# Mutating a minibinder against a 2Fe-2S ferredoxin

The target is a 2Fe-2S type ferredoxin from Cytophagales.

Target sequence: MPKITIKNLNNQEVDLYDPNKSVLQHLGEAYIDWMQACGGKGRCTTCAMVVHNGTQYLNVLTAAEEKFKNLGRLNSNQRLACQCVASGDIVISTPEKYQLPHVNYSDN

Starting binder sequence: SSEEDDDEEEVLEEILRFLKTLARIDFDKEEIKELIEYVKKLEERADPEFQGMLRILIRVLKAGDIEGVKRILRHFIDYLESLLAERREEQ

All structures and outcomes here come from computed predictions of the interface, not from measurements.

## Variant 1: R59->K and F76->I

Following R59->K and F76->I in the binder, the complex shows impaired predicted binding. In the parent sequence, R59 on helix 3 forms a salt bridge with target D33, and F76 on helix 4 rests against target M35 and A37. Lysine keeps the charge but lacks arginine's forked head, while isoleucine replaces a flat ring with a branched chain. The variant has no reliable pose to show which matters, and neither mutation is kept.

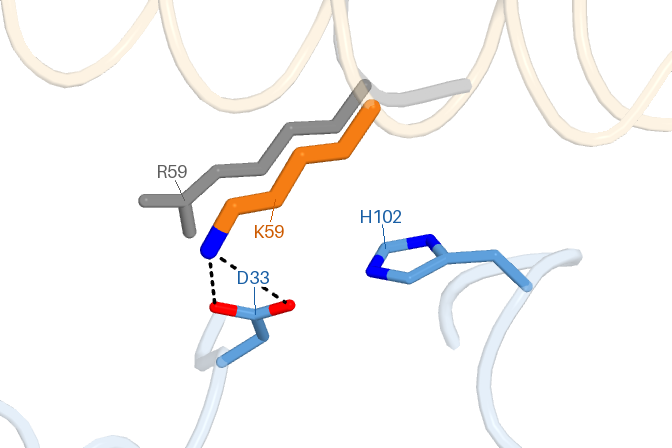
R59->K near target D33 and H102, with the old side chain gray, the new one orange and target residues blue. Each close-up shows one of several predicted models, with close polar atoms joined by dashes; some don't hold up in repeat predictions, and the text doesn't count them.

## Variant 2: R71->L and L83->V

The short version for R71->L and L83->V, both on helix 4: likely worse binding. Binder R71 donates a hydrogen bond to the backbone of target Q99, which a leucine side chain cannot do, whereas L83 only grazes target R43. Losing that bond is a plausible cost, but the variant cannot be placed with confidence, and the parent sequence stays.

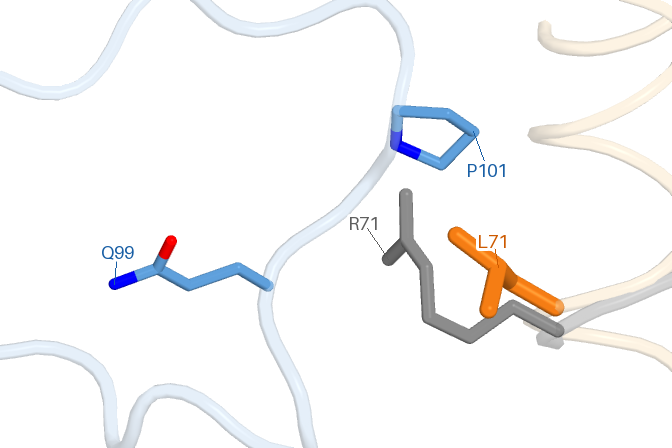
R71->L beside target Q99 and P101.

## Variant 3: Y79->E

In terms of predicted binding, Y79->E is a large step backward from the parent sequence. The ring of Y79, on helix 4, lies against target A37, C38 and R43. Glutamate might look like a partner for that arginine, yet no dependable pose emerges. I infer that a charge cannot replace the broad aromatic surface here, and the tyrosine stays.

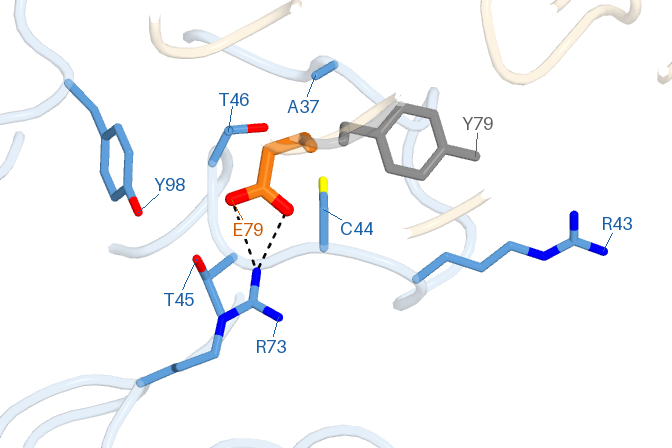
Y79->E among target residues including A37, R43, T46 and Y98.

## Variant 4: R71->Q and Y79->W

Owing to R71->Q and Y79->W, the complex is predicted to weaken greatly. Glutamine may be too short to reach the backbone of target Q99, and tryptophan, although aromatic, may be too bulky for the site at target A37, C38 and R43. Without a trustworthy pose, both explanations remain conjecture. The pair is dropped.

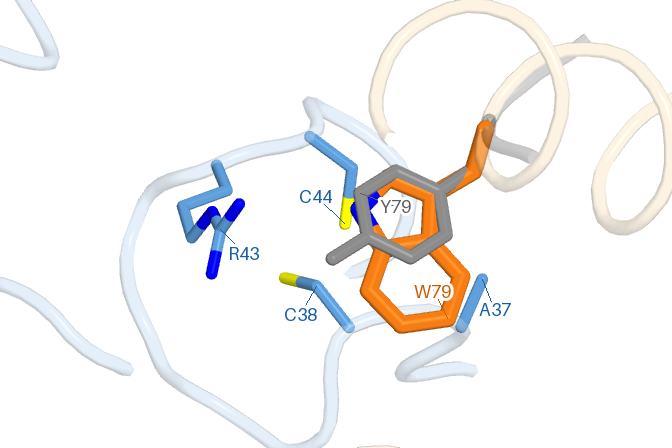
Y79->W beside target A37, C38, R43 and C44.

## Variant 5: E49->L and I72->A

Once E49->L and I72->A are in the sequence, affinity is expected to be much lower. Binder E49, on helix 3, only skims target A37, C38 and G39, while I72, on helix 4, sits against target M35 and P101. Alanine would give up much of that hydrophobic contact, and leucine removes a charge. The modelled placement is too uncertain to divide the blame, and neither is retained.

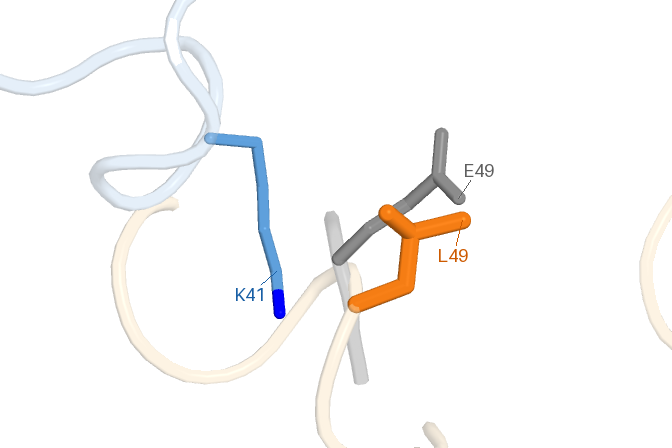
E49->L near target K41.

## Variant 6: I56->Q and R71->M

Predicted binding by the I56->Q and R71->M variant trails that of the parent sequence. Glutamine puts a polar amide where I56, on helix 3, meets target M35. Methionine at 71 keeps a long side chain but cannot donate the hydrogen bond to the backbone of target Q99. Either could hurt, though no convincing pose is available to check, and both are discarded.

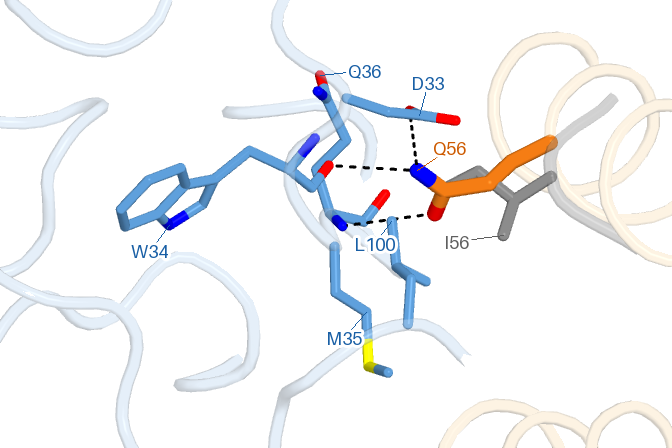
I56->Q beside target D33, W34, M35, Q36 and L100.

## Variant 7: R71->E and I72->A

Following R71->E and I72->A, the modelled complex shows severely impaired binding. These helix 4 neighbours normally supply the bond to the backbone of target Q99 and the packing against target M35 and P101. Reversing one charge and trimming the adjacent side chain probably undermines both, although the new contacts cannot be read reliably. The parent sequence stands.

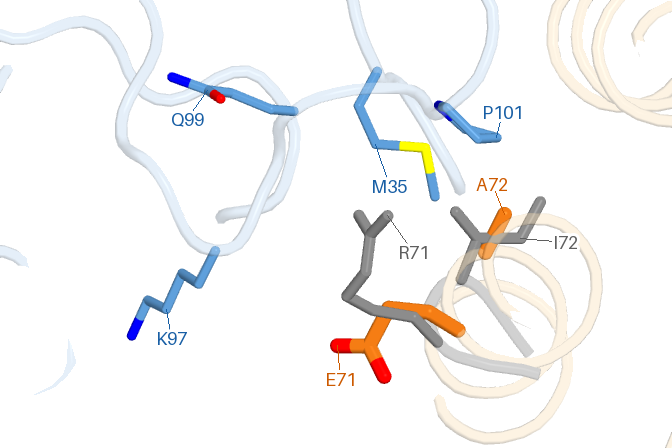
I72->A and R71->E with target M35, K97, Q99 and P101.

## Variant 8: E49->R and H75->K

For E49->R and H75->K, the short version is that binding is likely much worse. Binder H75, on helix 4, nestles among target M35, T46, K97 and Y98 and hydrogen-bonds to the K97 backbone. A flexible lysine may copy that compact ring poorly. Arginine at 49 also brings positive charge toward the target loop bearing K41 and R43. No clear pose separates these possibilities, and neither mutation carries forward.

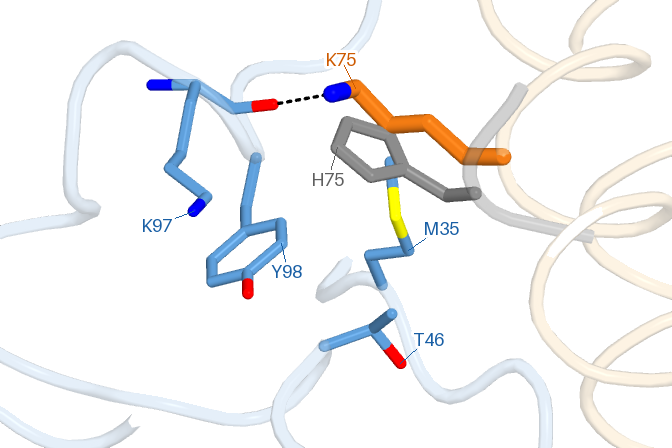
H75->K among target M35, T46, K97 and Y98.

## Variant 9: G52->A

In terms of predicted binding, G52->A is a large improvement over the parent sequence. Binder G52, on helix 3, has no consistent target contact. The alanine lightly touches target Q36 and G39, and binder I56 gains packing against Q36. Those additions seem modest for so large an effect, so alanine may also help by steadying the helix, as it often does in place of glycine. A52 joins the parent sequence.

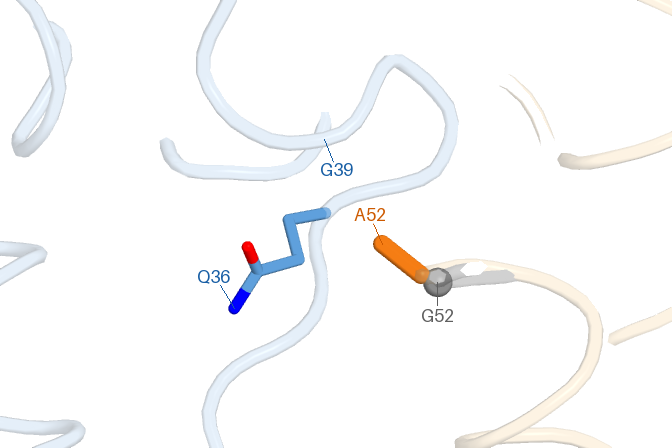
G52->A beside target Q36 and G39.

## Variant 10: E49->Q

Owing to E49->Q, the modelled complex weakens. In the current parent sequence, binder E49 forms a salt bridge with target R43. Glutamine, nearly the same size but neutral, makes a hydrogen bond to that arginine instead. With only one mutation involved, this is good evidence that the negative charge itself contributes, and E49 stays.

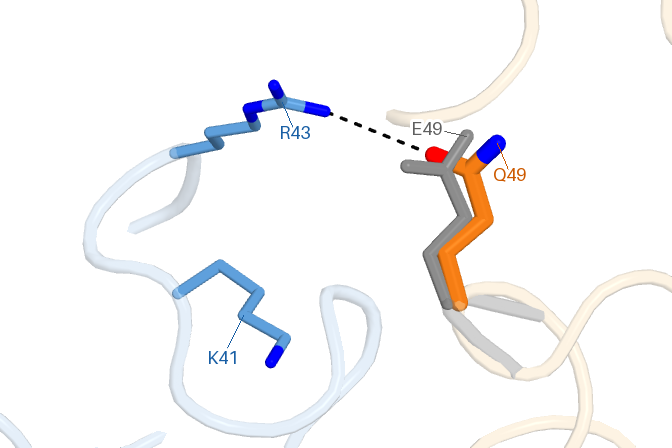
E49->Q beside target K41 and R43.

## Variant 11: D65->F and G68->L

Once D65->F and G68->L are in place, computed affinity is much lower. Binder D65, in the loop before helix 4, and G68, on that helix, both brush target P101. Larger hydrophobic groups could in principle cover the proline, but the variant finds no well-defined pose. Crowding or a disturbed turn may be responsible, and the pair is set aside.

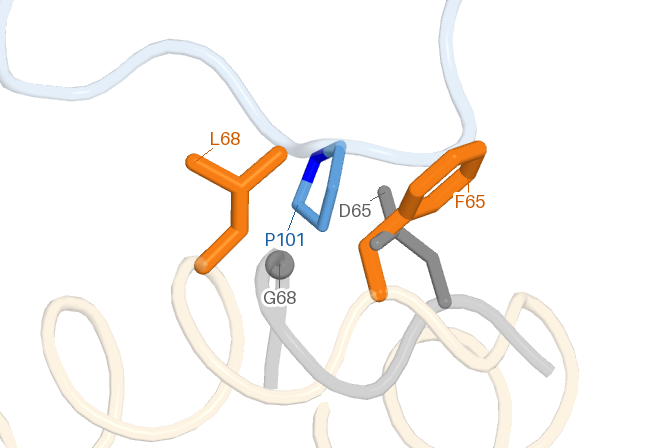
D65->F and G68->L near target P101.

## Variant 12: V60->A and S82->E

Predicted binding by the V60->A and S82->E variant surpasses that of the parent sequence. On helix 4, S82 has no regular partner, whereas E82 reaches target R73 to form a salt bridge. On helix 3, the smaller A60 still contacts target P101. Binder D65 now settles against that proline too, while I56 loses its packing with target Q36. The gain could come from the charge pair, a closer fit around the proline, or both. Both mutations are carried forward.

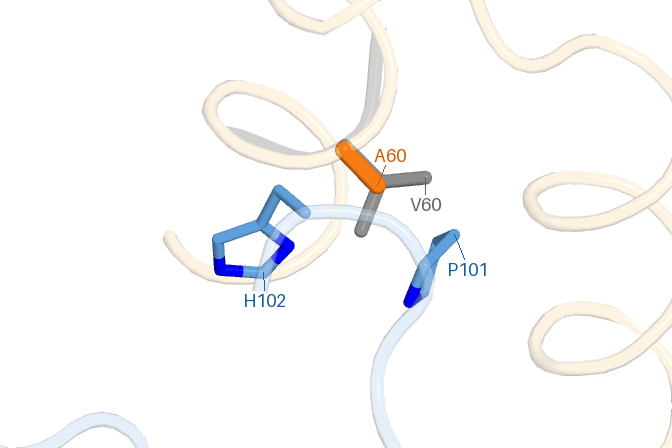
V60->A beside target P101 and H102.

## Variant 13: R17->E and Y79->F

Following R17->E and Y79->F, the complex shows essentially unchanged predicted binding. Position 17, on helix 1, makes no lasting target contact in either form. F79 covers target A37, C38 and R43 as tyrosine does, suggesting that the ring matters more than the hydroxyl. Elsewhere, binder E49 gains packing with target K41, while binder R87 comes close to the like-charged target R43. The parent sequence is left as it is.

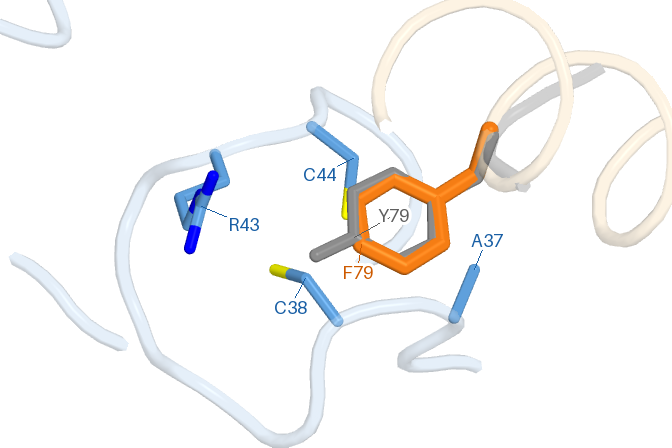
Y79->F beside target A37, C38, R43 and C44.

## Variant 14: A63->T and G68->E

The short version for A63->T and G68->E: binding is likely worse. On helix 3, threonine keeps alanine's contact with target H102 and adds P101, and E68 presses on the same proline, which glycine hardly reaches. Binder R71 gains hydrogen bonds to the backbone of target K97 and Q99, but binder D65 loses its hold on P101. These mostly added contacts do not explain the decline, though crowding around the proline is possible. Neither mutation is kept.

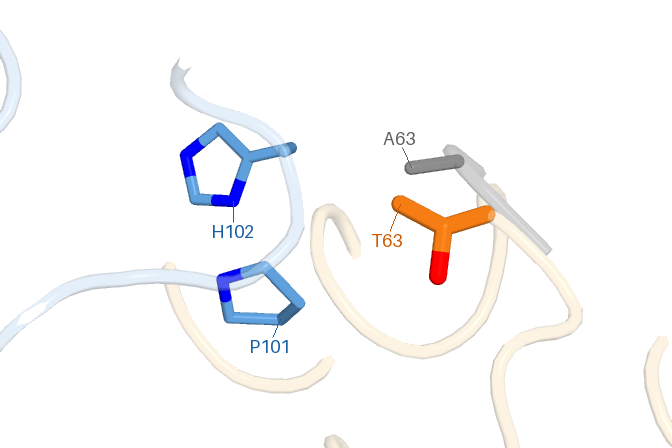
A63->T beside target P101 and H102.

## Variant 15: A63->S and F76->P

In terms of predicted binding, A63->S with F76->P improves on the parent sequence. S63 keeps the contact with target H102. P76 gives up phenylalanine's packing against target M35 and A37, leaving only a glancing touch on A37, and binder I56 and H75 also lose M35. In exchange, binder E49 gains a backbone-to-backbone hydrogen bond with target G39, and binder I72 picks up target L100.

Proline usually disrupts a helix, so this is surprising. Removing the ring or bending helix 4 may let the binder seat differently, but neither mutation is tested alone. Both enter the parent sequence.

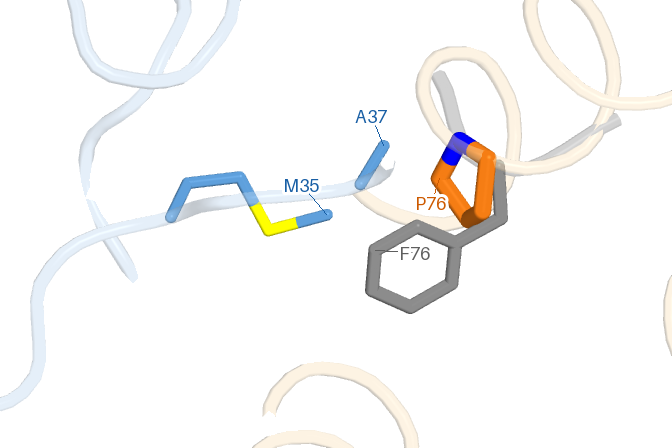
F76->P near target M35 and A37.

## Variant 16: E49->Q and I72->V

Owing to E49->Q and I72->V, the complex is expected to weaken. Binder Q49 preserves the backbone bond to target G39 and the packing with K41, but loses the salt bridge to R43. Binder V72, one carbon smaller than isoleucine, holds target P101 but no longer reaches L100. Since E49->Q is already unfavorable alone, valine's share is uncertain. Both are dropped.

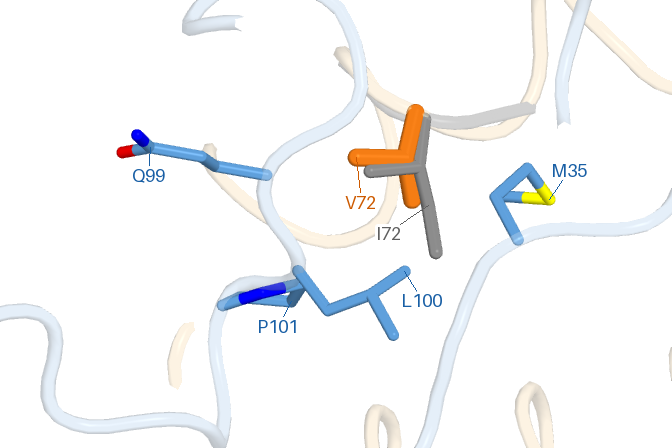
I72->V with target M35, Q99, L100 and P101.

## Variant 17: E49->R and I72->L

Once E49->R and I72->L are in the sequence, predicted affinity is far lower. The pose shifts, and neither new residue keeps a stable contact: position 49 leaves target G39, K41 and R43, and position 72 leaves target L100 and P101. Binder R59 also loses its packing with target D33, and binder Y79 its hydrogen bond to target R43. Charge repulsion at 49 is a plausible trigger, though leucine's different branching may contribute. The parent sequence is retained.

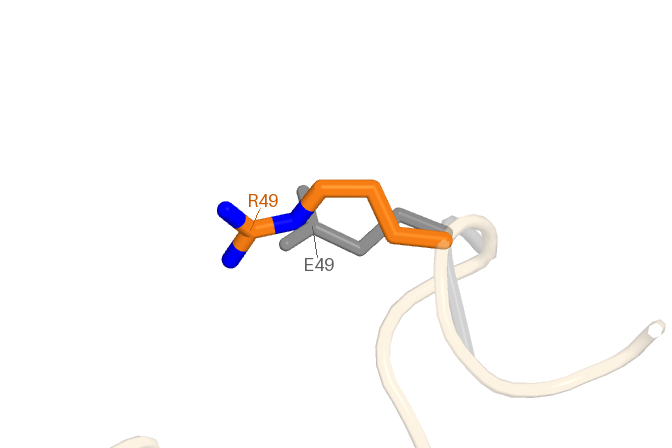
E49->R with the old binder laid onto the new pose, where no target residue is close enough to be drawn.

## Variant 18: F50->Y and I72->Y

Predicted binding by the F50->Y and I72->Y variant resembles that of the parent sequence. On helix 3, F50 only just meets target A37, whereas Y50 hydrogen-bonds to target R43. Binder Y72 keeps target L100 and P101 and adds M35, while binder H75 trades target T46 for M35. There appears to be room for a ring at 72, but the extra contacts bring no net gain, and the pair is not adopted.

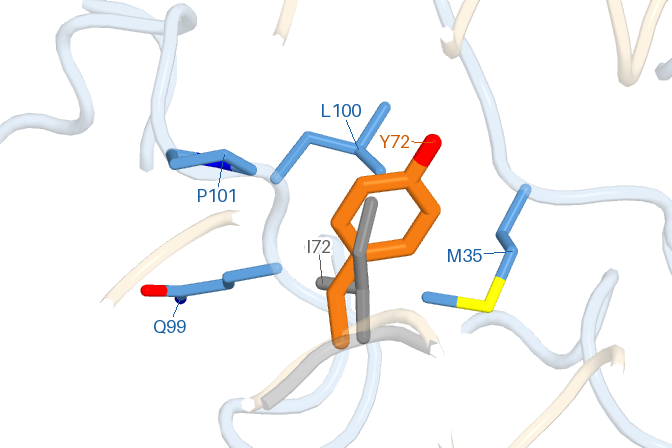
I72->Y with target M35, Q99, L100 and P101.

## The final design

The best design carries G52->A, V60->A, A63->S, F76->P and S82->E. It is predicted to bind far better than the starting binder, with a confidently modelled interface.

Final binder sequence: SSEEDDDEEEVLEEILRFLKTLARIDFDKEEIKELIEYVKKLEERADPEFQAMLRILIRALKSGDIEGVKRILRHPIDYLEELLAERREEQ

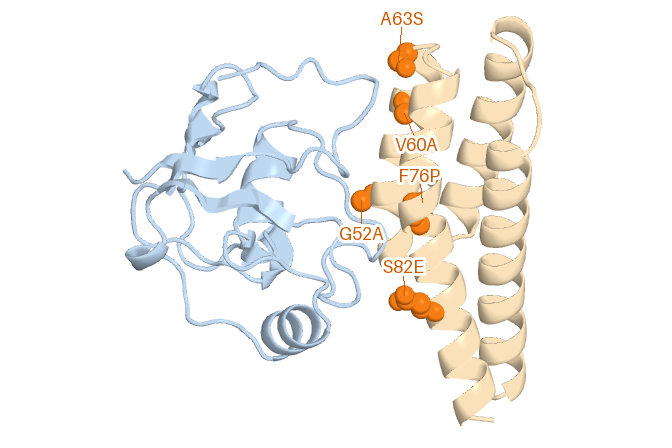
The whole final complex, with the target pale blue, the binder pale orange and side chains that differ from the start as orange spheres.

## What this target wants from a binder

The predictions favor helices 3 and 4 lying across the target's loops, with nonpolar packing supported by salt bridges. Binder position 79 does best with a tyrosine or phenylalanine ring against target A37, C38 and R43, and binder M53 also covers A37. Position 72 appears to suit a side chain that reaches both target L100 and P101, as isoleucine and tyrosine do. Binder H75 fits against target T46 and Y98 and bonds to the K97 backbone.

The favored charges are binder E49 opposite target R43, binder R59 opposite target D33, and binder E82 opposite target R73, although only the first is tested in isolation. Small residues are preferred at several other sites: alanine at 52 beside target Q36 is the clearest single gain, while A60 and S63 sit against target P101 and H102. Position 76 need not be aromatic, at least with proline there and serine at 63.

The predictions argue against neutralizing or reversing the charge at 49 and against glutamate at 79. On the weaker evidence of paired mutations, they also disfavor tryptophan at 79, alanine at 72, lysine at 75, replacing R71, and adding bulk at 63, 65 and 68 around target P101. Extra contacts alone do not ensure better predicted binding; fit and complementary charge appear to matter more.